Nanobody variants against a bacterial HicB family protein

The target was a bacterial protein of the HicB family, possibly a single domain of it. Its binding site was mostly helical, with a hydrophobic patch bordered by charged side chains and a short stretch of strand.

Target sequence: MKKQHAFTAIIEHEGDGYTALCPELDIASQGDSVERARKNLTEAIELFFEAASETEIQKRLHEV

Starting nanobody, 121 residues: QWQLVESGGGLVQAGGSLRLSCTASGFLVRDLPFGWYRQTAGNEREWVALIEDGATTIYADSVKGRFTISRDNAKNTVYLQMNSLKPEDTAVYYCTAARRDSLGRFRPAYWGQGTPVTVSS

In silico complex, binder last:
Amino acid sequence: MKKQHAFTAIIEHEGDGYTALCPELDIASQGDSVERARKNLTEAIELFFEAASETEIQKRLHEV
Amino acid sequence: QWQLVESGGGLVQAGGSLRLSCTASGFLVRDLPFGWYRQTAGNEREWVALIEDGATTIYADSVKGRFTISRDNAKNTVYLQMNSLKPEDTAVYYCTAARRDSLGRFRPAYWGQGTPVTVSS
């Protein structure tokens, strides 16, 4: 059985590009397309989970 | 052979600013995510900031709004600009670069030796 963590991606068109926000983790990214912004957000989330302390991860998850 | 060399640390008054540099040799900074960590004596290493290869930046809540991570590909260098410094920011600061492991997860692959920062009141 695969377990997946589902996080929200809120994508908005801003100027000539796009932003993607994950409100659960308070992480935002940008890209020149929806696909690029989403990909950058996914990578930022991966990096956050590898780098942040367990305490900081739990704080962000509980605040949502 | 790869190497990361941190520099720019020193003694600064509270409220002051410092810019840390992390210069790579043996690989290009443009292709890897980079991070800054810090450590005080007797404590666990604490994550401070990250920059991904797509230029997205992420900060620990304790430094958000005061610290800025950036990359200069021409100089093969990653920076940490530290503003509004506080005594609690006193630590040895380490630069790291990450690579994906065989399972596709990012892992710190390269570490510098650290640059000490002291913030006096």

Residues are numbered sequentially along each chain, not by an antibody scheme. On the target, Ala44, Leu47, Phe48 and Ala51 formed the patch, flanked by Glu43, Glu46 and Glu50 and by the strand from Asp26 to Ser29. All structures and binding outcomes here were predicted by computation, and none came from an experiment.

1. E52N/F106W changed two binder loops. In CDR2, Glu52 lay against target Asn40, near the like charge of Glu43, while Phe106 in CDR3 rested on target Glu46 and Leu47. The pair was predicted to be neutral and was not kept. Asn52 hydrogen-bonded to target Glu43, and Trp106 touched Glu43 and Leu47. The two effects may have been small or may have cancelled.

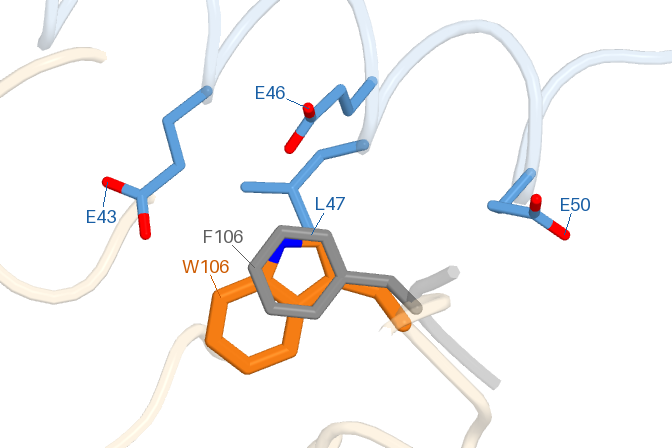
F106W beside target Glu43, Glu46, Leu47 and Glu50, with the old side chain in gray, the new one in orange and target residues in blue. Each close-up shows one of several predicted models, with close polar atoms joined by dashes; only those that persist from model to model count as bonds in the text.

2. R107G removed a CDR3 side chain that formed a salt bridge with target Glu50. The variant ranked worse than the start and was dropped. It could not be placed reliably on the target, so the cause was uncertain, though glycine may have made the loop too flexible.

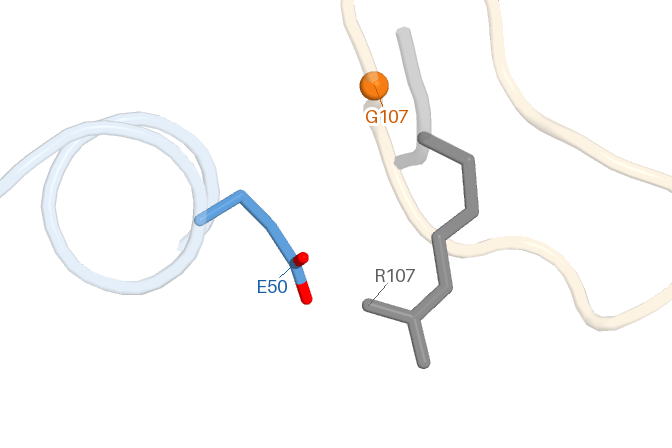
R107G, shown with target Glu50.

3. E52M replaced the binder glutamate beside target Asn40 and Glu43 with a long, uncharged side chain. The ranking hardly moved, and the start remained the best design so far. Met52 lay against target Glu43, Ala44 and Leu47, so removing the repulsion and reaching the patch were apparently not enough.

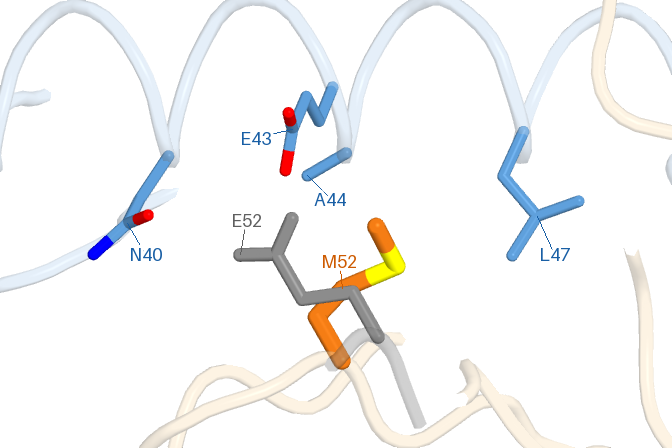
E52M among target Asn40, Glu43, Ala44 and Leu47.

4. D53R/R100N reversed the charge of CDR2 Asp53, which sat near target Glu43, and replaced CDR3 Arg100, the salt-bridge partner of target Glu46. This design came out behind in the prediction and was discarded. No dependable model of the complex emerged. The lost bridge or the bulk of Arg53 could have been responsible.

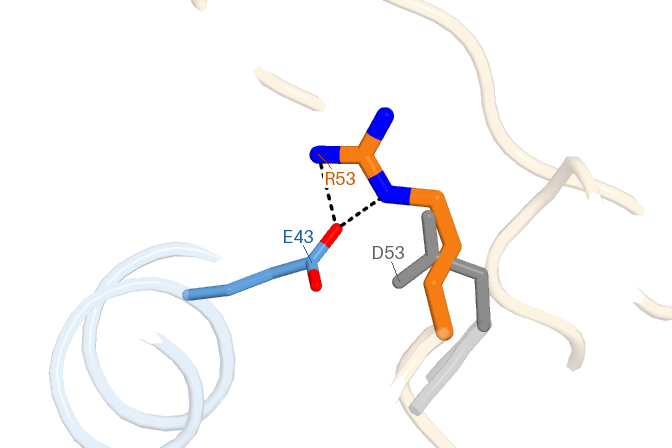
D53R next to target Glu43.

5. I58L moved the branch point of a CDR2 side chain nestled against target Ile27, Ala44 and Phe48. It ranked level with the start, and Ile58 stayed. Leucine reached the same three residues, suggesting that either aliphatic shape suited this spot.

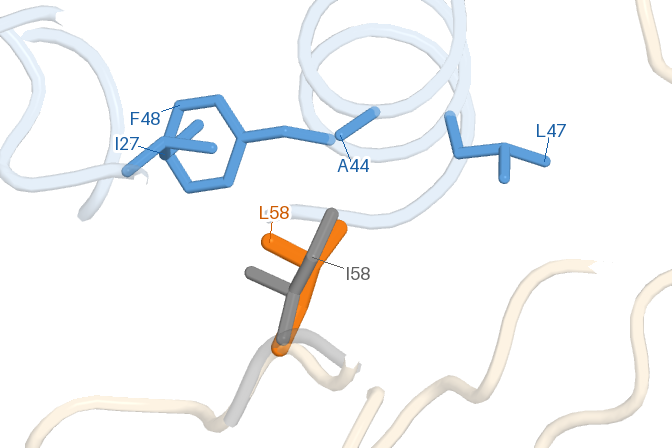
I58L with target Ile27, Ala44, Leu47 and Phe48.

6. A98F put an aromatic ring at a CDR3 position that had no consistent contact with the target. The swap was predicted to be beneficial and was carried forward. Phe98 settled against target Leu47 and Glu50, and binder Pro108 also gained contact with Glu50. The ring probably covered an edge of the hydrophobic patch that alanine was too short to reach.

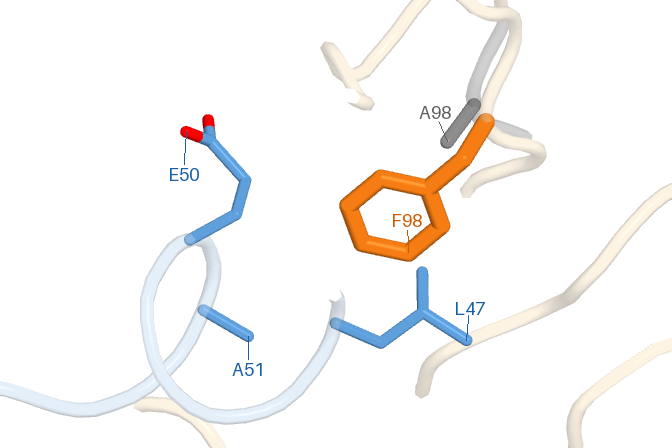
A98F with target Leu47, Glu50 and Ala51.

7. Y59S shortened a CDR2 residue that made a backbone hydrogen bond to target Arg60. It ranked about the same as the best design so far and was not adopted. Ser59 kept the bond, which presumably did not need the ring. Elsewhere, binder Asp61 gained packing against target Glu56, and binder Arg100 lost a salt bridge to target Glu43.

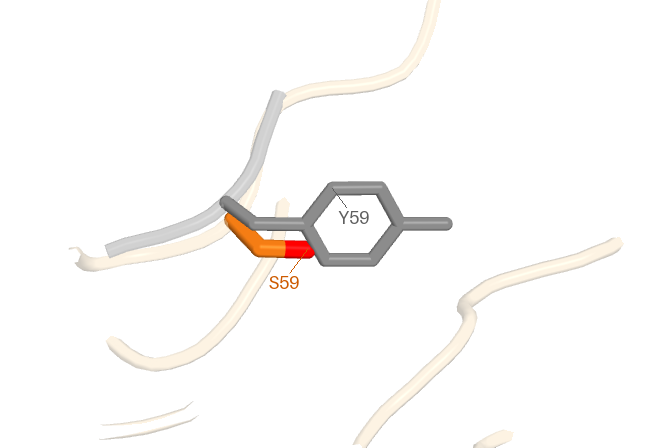
Y59S, with no target residue close enough to be drawn.

8. D53T took away the binder aspartate that sat close to the like-charged target Glu43. The variant ranked better and became the best design so far. Thr53 hydrogen-bonded to Glu43 and binder Glu52 came to rest against it, although binder Arg100 lost its bridge to that residue. Trading a repulsive carboxylate for a hydrogen-bond donor was the likely benefit.

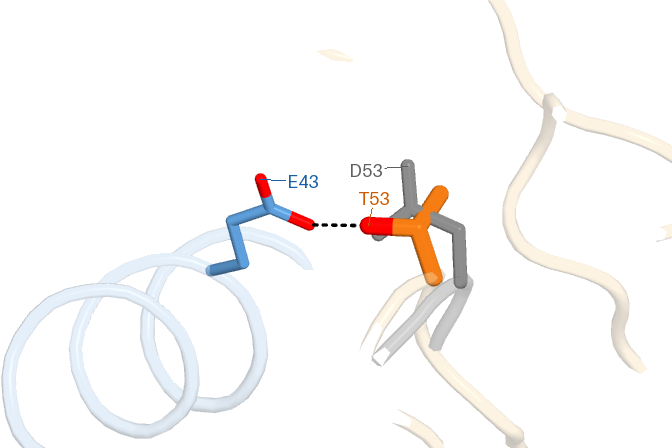
D53T beside target Glu43.

9. R107K exchanged the binder arginine paired with target Glu50 for the other strongly basic residue. The prediction was essentially unchanged, so Arg107 remained. Lysine lay against Glu50 and preserved the salt bridge, which suggested that nothing here required arginine's particular shape.

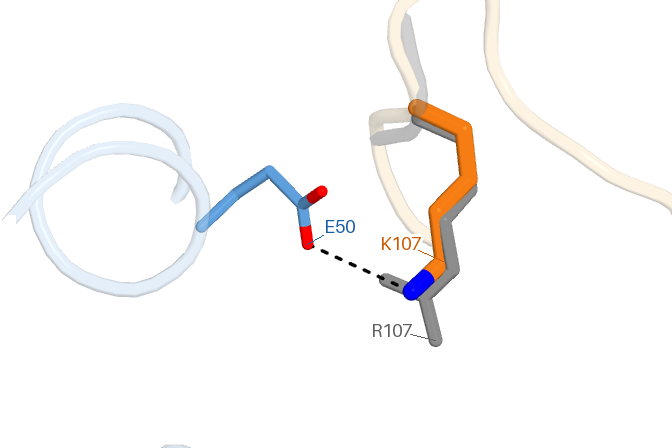
R107K with target Glu50.

10. Y59L/F98R altered binder Tyr59, with its backbone bond to target Arg60, and binder Phe98, which rested on target Leu47. Together the swaps were predicted to be deleterious, and neither was kept. Leu59 retained the bond, while Arg98 gave up Leu47 for a salt bridge with target Glu50. Lost hydrophobic packing at position 98 was the likelier cause, though neither swap was tried alone.

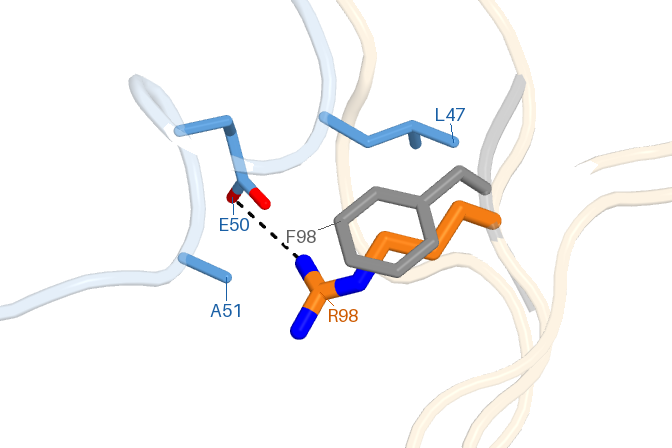
F98R near target Leu47, Glu50 and Ala51.

11. E52T shortened binder Glu52, which by then touched target Asn40, Glu43 and Ala44 and still held its charge near Glu43. It came out ahead in the prediction and was retained. Thr52 fitted against target Glu43, Ala44 and Leu47. Methionine had reached the same residues without benefit, so threonine's compactness may have mattered, although the surrounding design had also changed.

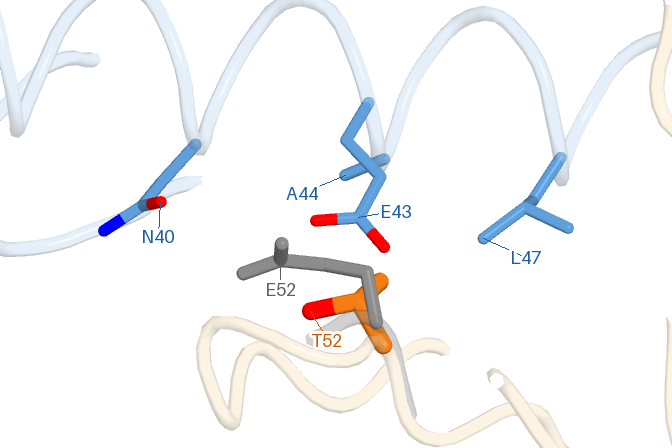
E52T among target Asn40, Glu43, Ala44 and Leu47.

12. P33F/T56Y introduced rings at CDR1 Pro33, which touched target Leu47, and CDR2 Thr56, which touched target Ser29 and Ala44. The design ranked far worse and was dropped. Phe33 reached target Glu43 and Leu47, while Tyr56 kept only Ser29. Binder Thr52 lost its contacts with Glu43 and Leu47, and binder Thr53 its backbone bond to Glu43. One or both rings probably pushed CDR2 out of position, and new CDR3 contacts with target Glu43 and Glu50 did not compensate.

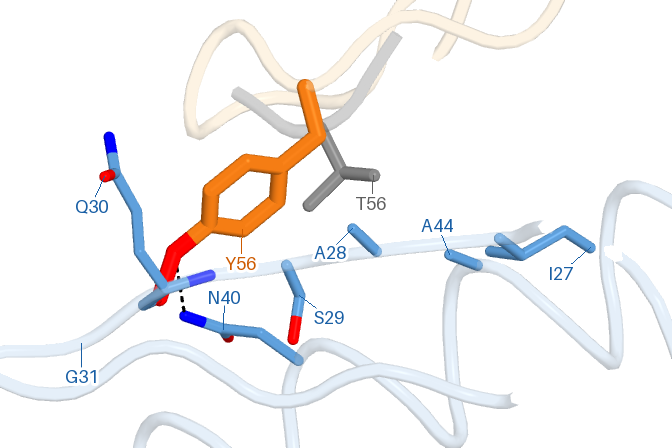
T56Y with target Ile27 through Gly31, Asn40 and Ala44.

13. F98Y added a hydroxyl to the binder ring lying on target Leu47 and Glu50. This was predicted to be neutral, leaving Phe98 in place. Tyrosine made the same contacts, consistent with the ring being the useful part.

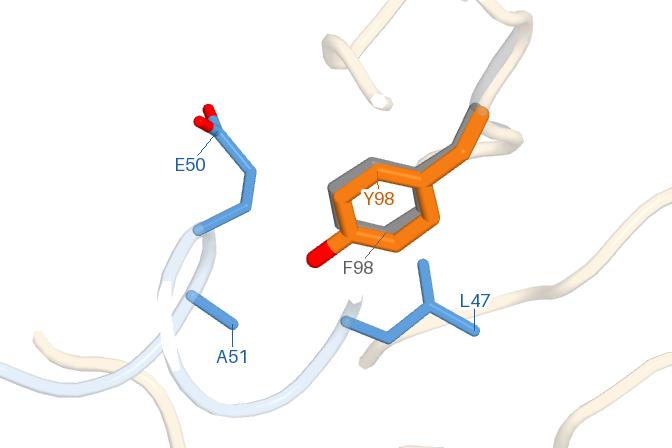
F98Y beside target Leu47, Glu50 and Ala51.

14. R107A cut the binder's salt-bridge partner for target Glu50 down to a methyl group. The variant ranked alongside the best design so far and was not taken up. Ala107 only grazed Glu50, so the bridge appeared dispensable in this design. That pointed toward flexibility as glycine's problem in step 2, although that earlier design also lacked Phe98 and the two new threonines.

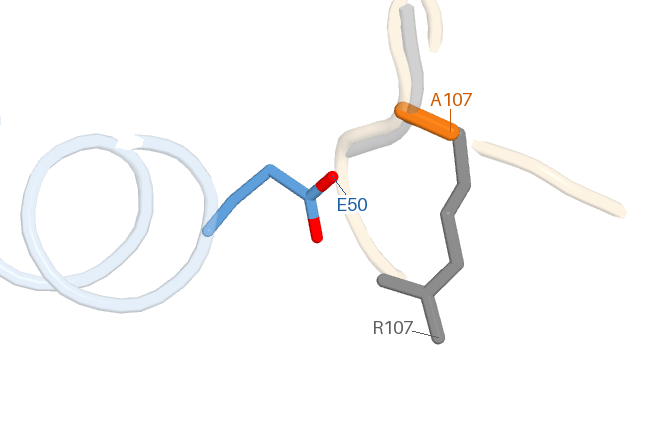
R107A, shown with target Glu50.

15. T52K placed a long, positive side chain where binder Thr52 met target Glu43, Ala44 and Leu47. It came out far behind in the prediction, and Thr52 stayed. Lys52 touched target Asn40, Glu43 and Ala44 but not Leu47, and both it and binder Arg100 formed salt bridges with Glu43. Binder Thr53, however, lost its hydrogen bonds to Glu43, and binder Thr56 traded contact with Ala44 for a hydrogen bond to target Ser29. The charge pairing seemed to cost CDR2 its close fit.

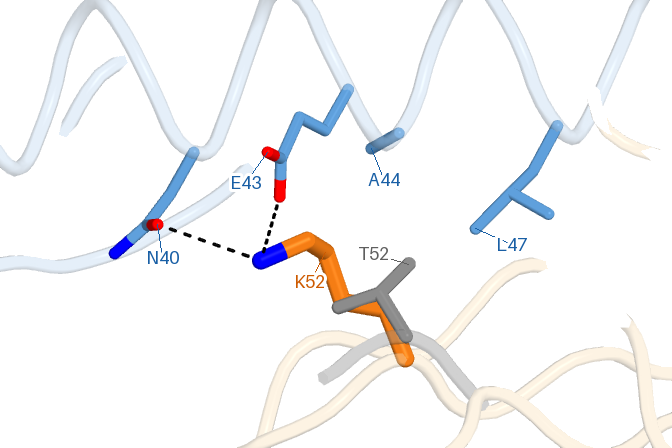
T52K with target Asn40, Glu43, Ala44 and Leu47.

16. Y59A stripped the ring from the binder residue that made a backbone bond to target Arg60. The predicted effect was neutral, and Tyr59 was kept. The bond survived and binder Asp61 gained packing on target Glu56, again suggesting that the side chain at position 59 contributed little.

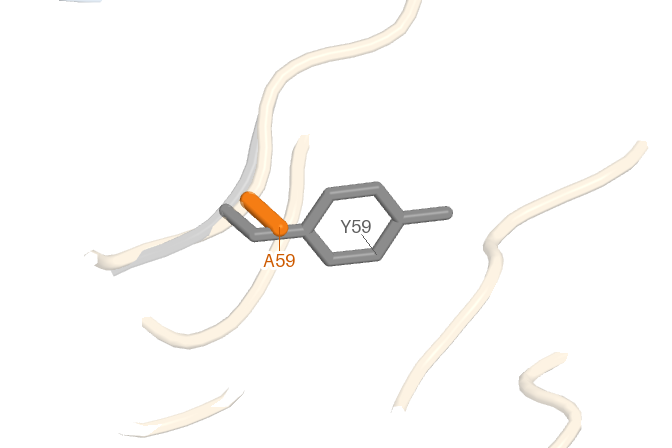
Y59A, with no target residue near enough to appear.

17. T56V/F106W changed binder Thr56, on target Ser29 and Ala44, and binder Phe106, on target Glu43, Glu46 and Leu47. The pair ranked better, and both swaps were carried forward. Those contacts all persisted, while Val56 added target Ala28 and Trp106 added a hydrogen bond to Glu46. Valine plausibly suited its alanine neighbours, and tryptophan's ring NH the acidic rim. Neither could be credited alone, and F106W had also been part of the neutral pair in step 1.

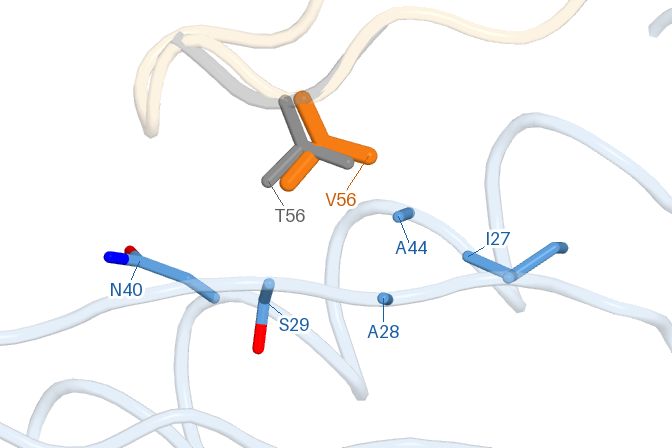
T56V with target Ile27, Ala28, Ser29, Asn40 and Ala44.

18. W106L replaced the binder tryptophan that spanned target Glu43, Glu46 and Leu47 and hydrogen-bonded to Glu46. The swap was predicted to be deleterious and was discarded. Leu106 touched only Leu47, and binder Thr52 lost its own contact with that residue. Leucine was probably too small to cover the surface that an aromatic ring did.

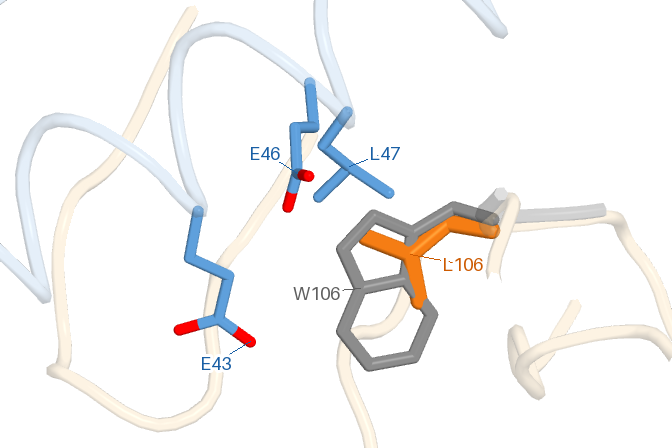
W106L beside target Glu43, Glu46 and Leu47.

19. P108A removed a CDR3 proline that leaned on target Glu50. The ranking stayed about the same, and Pro108 remained. Ala108 made only glancing contact with Glu50, while binder Trp106 gained contact there, perhaps offsetting a small loss.

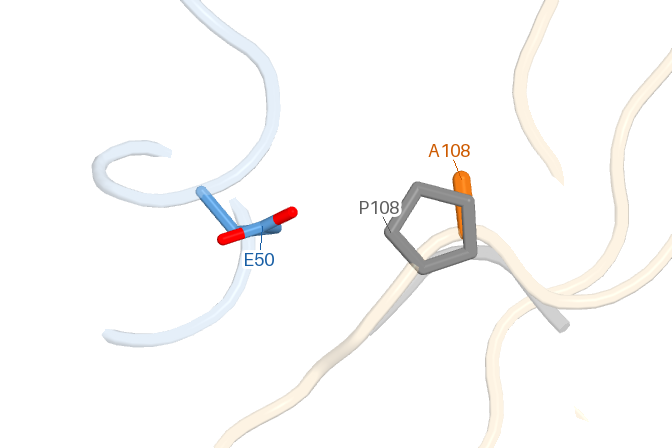
P108A near target Glu50.

The best design overall came from step 17 and carried E52T/D53T/T56V/A98F/F106W. It ranked far better than the start, and its interface was predicted with confidence.

Final sequence: QWQLVESGGGLVQAGGSLRLSCTASGFLVRDLPFGWYRQTAGNEREWVALITTGAVTIYADSVKGRFTISRDNAKNTVYLQMNSLKPEDTAVYYCTAFRRDSLGRWRPAYWGQGTPVTVSS

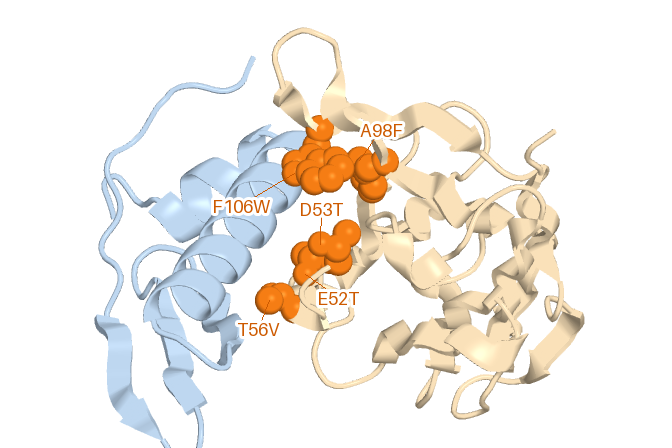
The whole final complex, with the target in pale blue, the binder in pale orange and the side chains that differ from the start as orange spheres.

The predictions favored a binder that covered the hydrophobic patch around target Leu47 and offered hydrogen bonds to the neighbouring glutamates. In CDR3, that meant phenylalanine or tyrosine at position 98 and a broad aromatic ring at 106. In CDR2, it meant compact, uncharged residues: threonine at 52 and 53, with Thr53 and Gly54 hydrogen-bonding to target Glu43, and isoleucine or leucine at 58. Val56 was favored together with Trp106.

Binder Tyr37, Trp47 and Leu50 covered more of the patch, while binder Asp61 paired with target Lys59 and Arg60, and binder Lys64 with target Asp26. None of these was varied, and binder Pro33 and Arg100 changed only in pairs, so their individual importance remained open. Binder positions 59, 107 and 108 all tolerated alanine.

The predictions disfavored acidic residues facing target Glu43, but extra salt bridges were no remedy when packing was lost, as in the designs with Lys52 or Arg98. They also weighed against glycine at 107, leucine at 106, the D53R/R100N pair, and bulky rings at 33 and 56 together.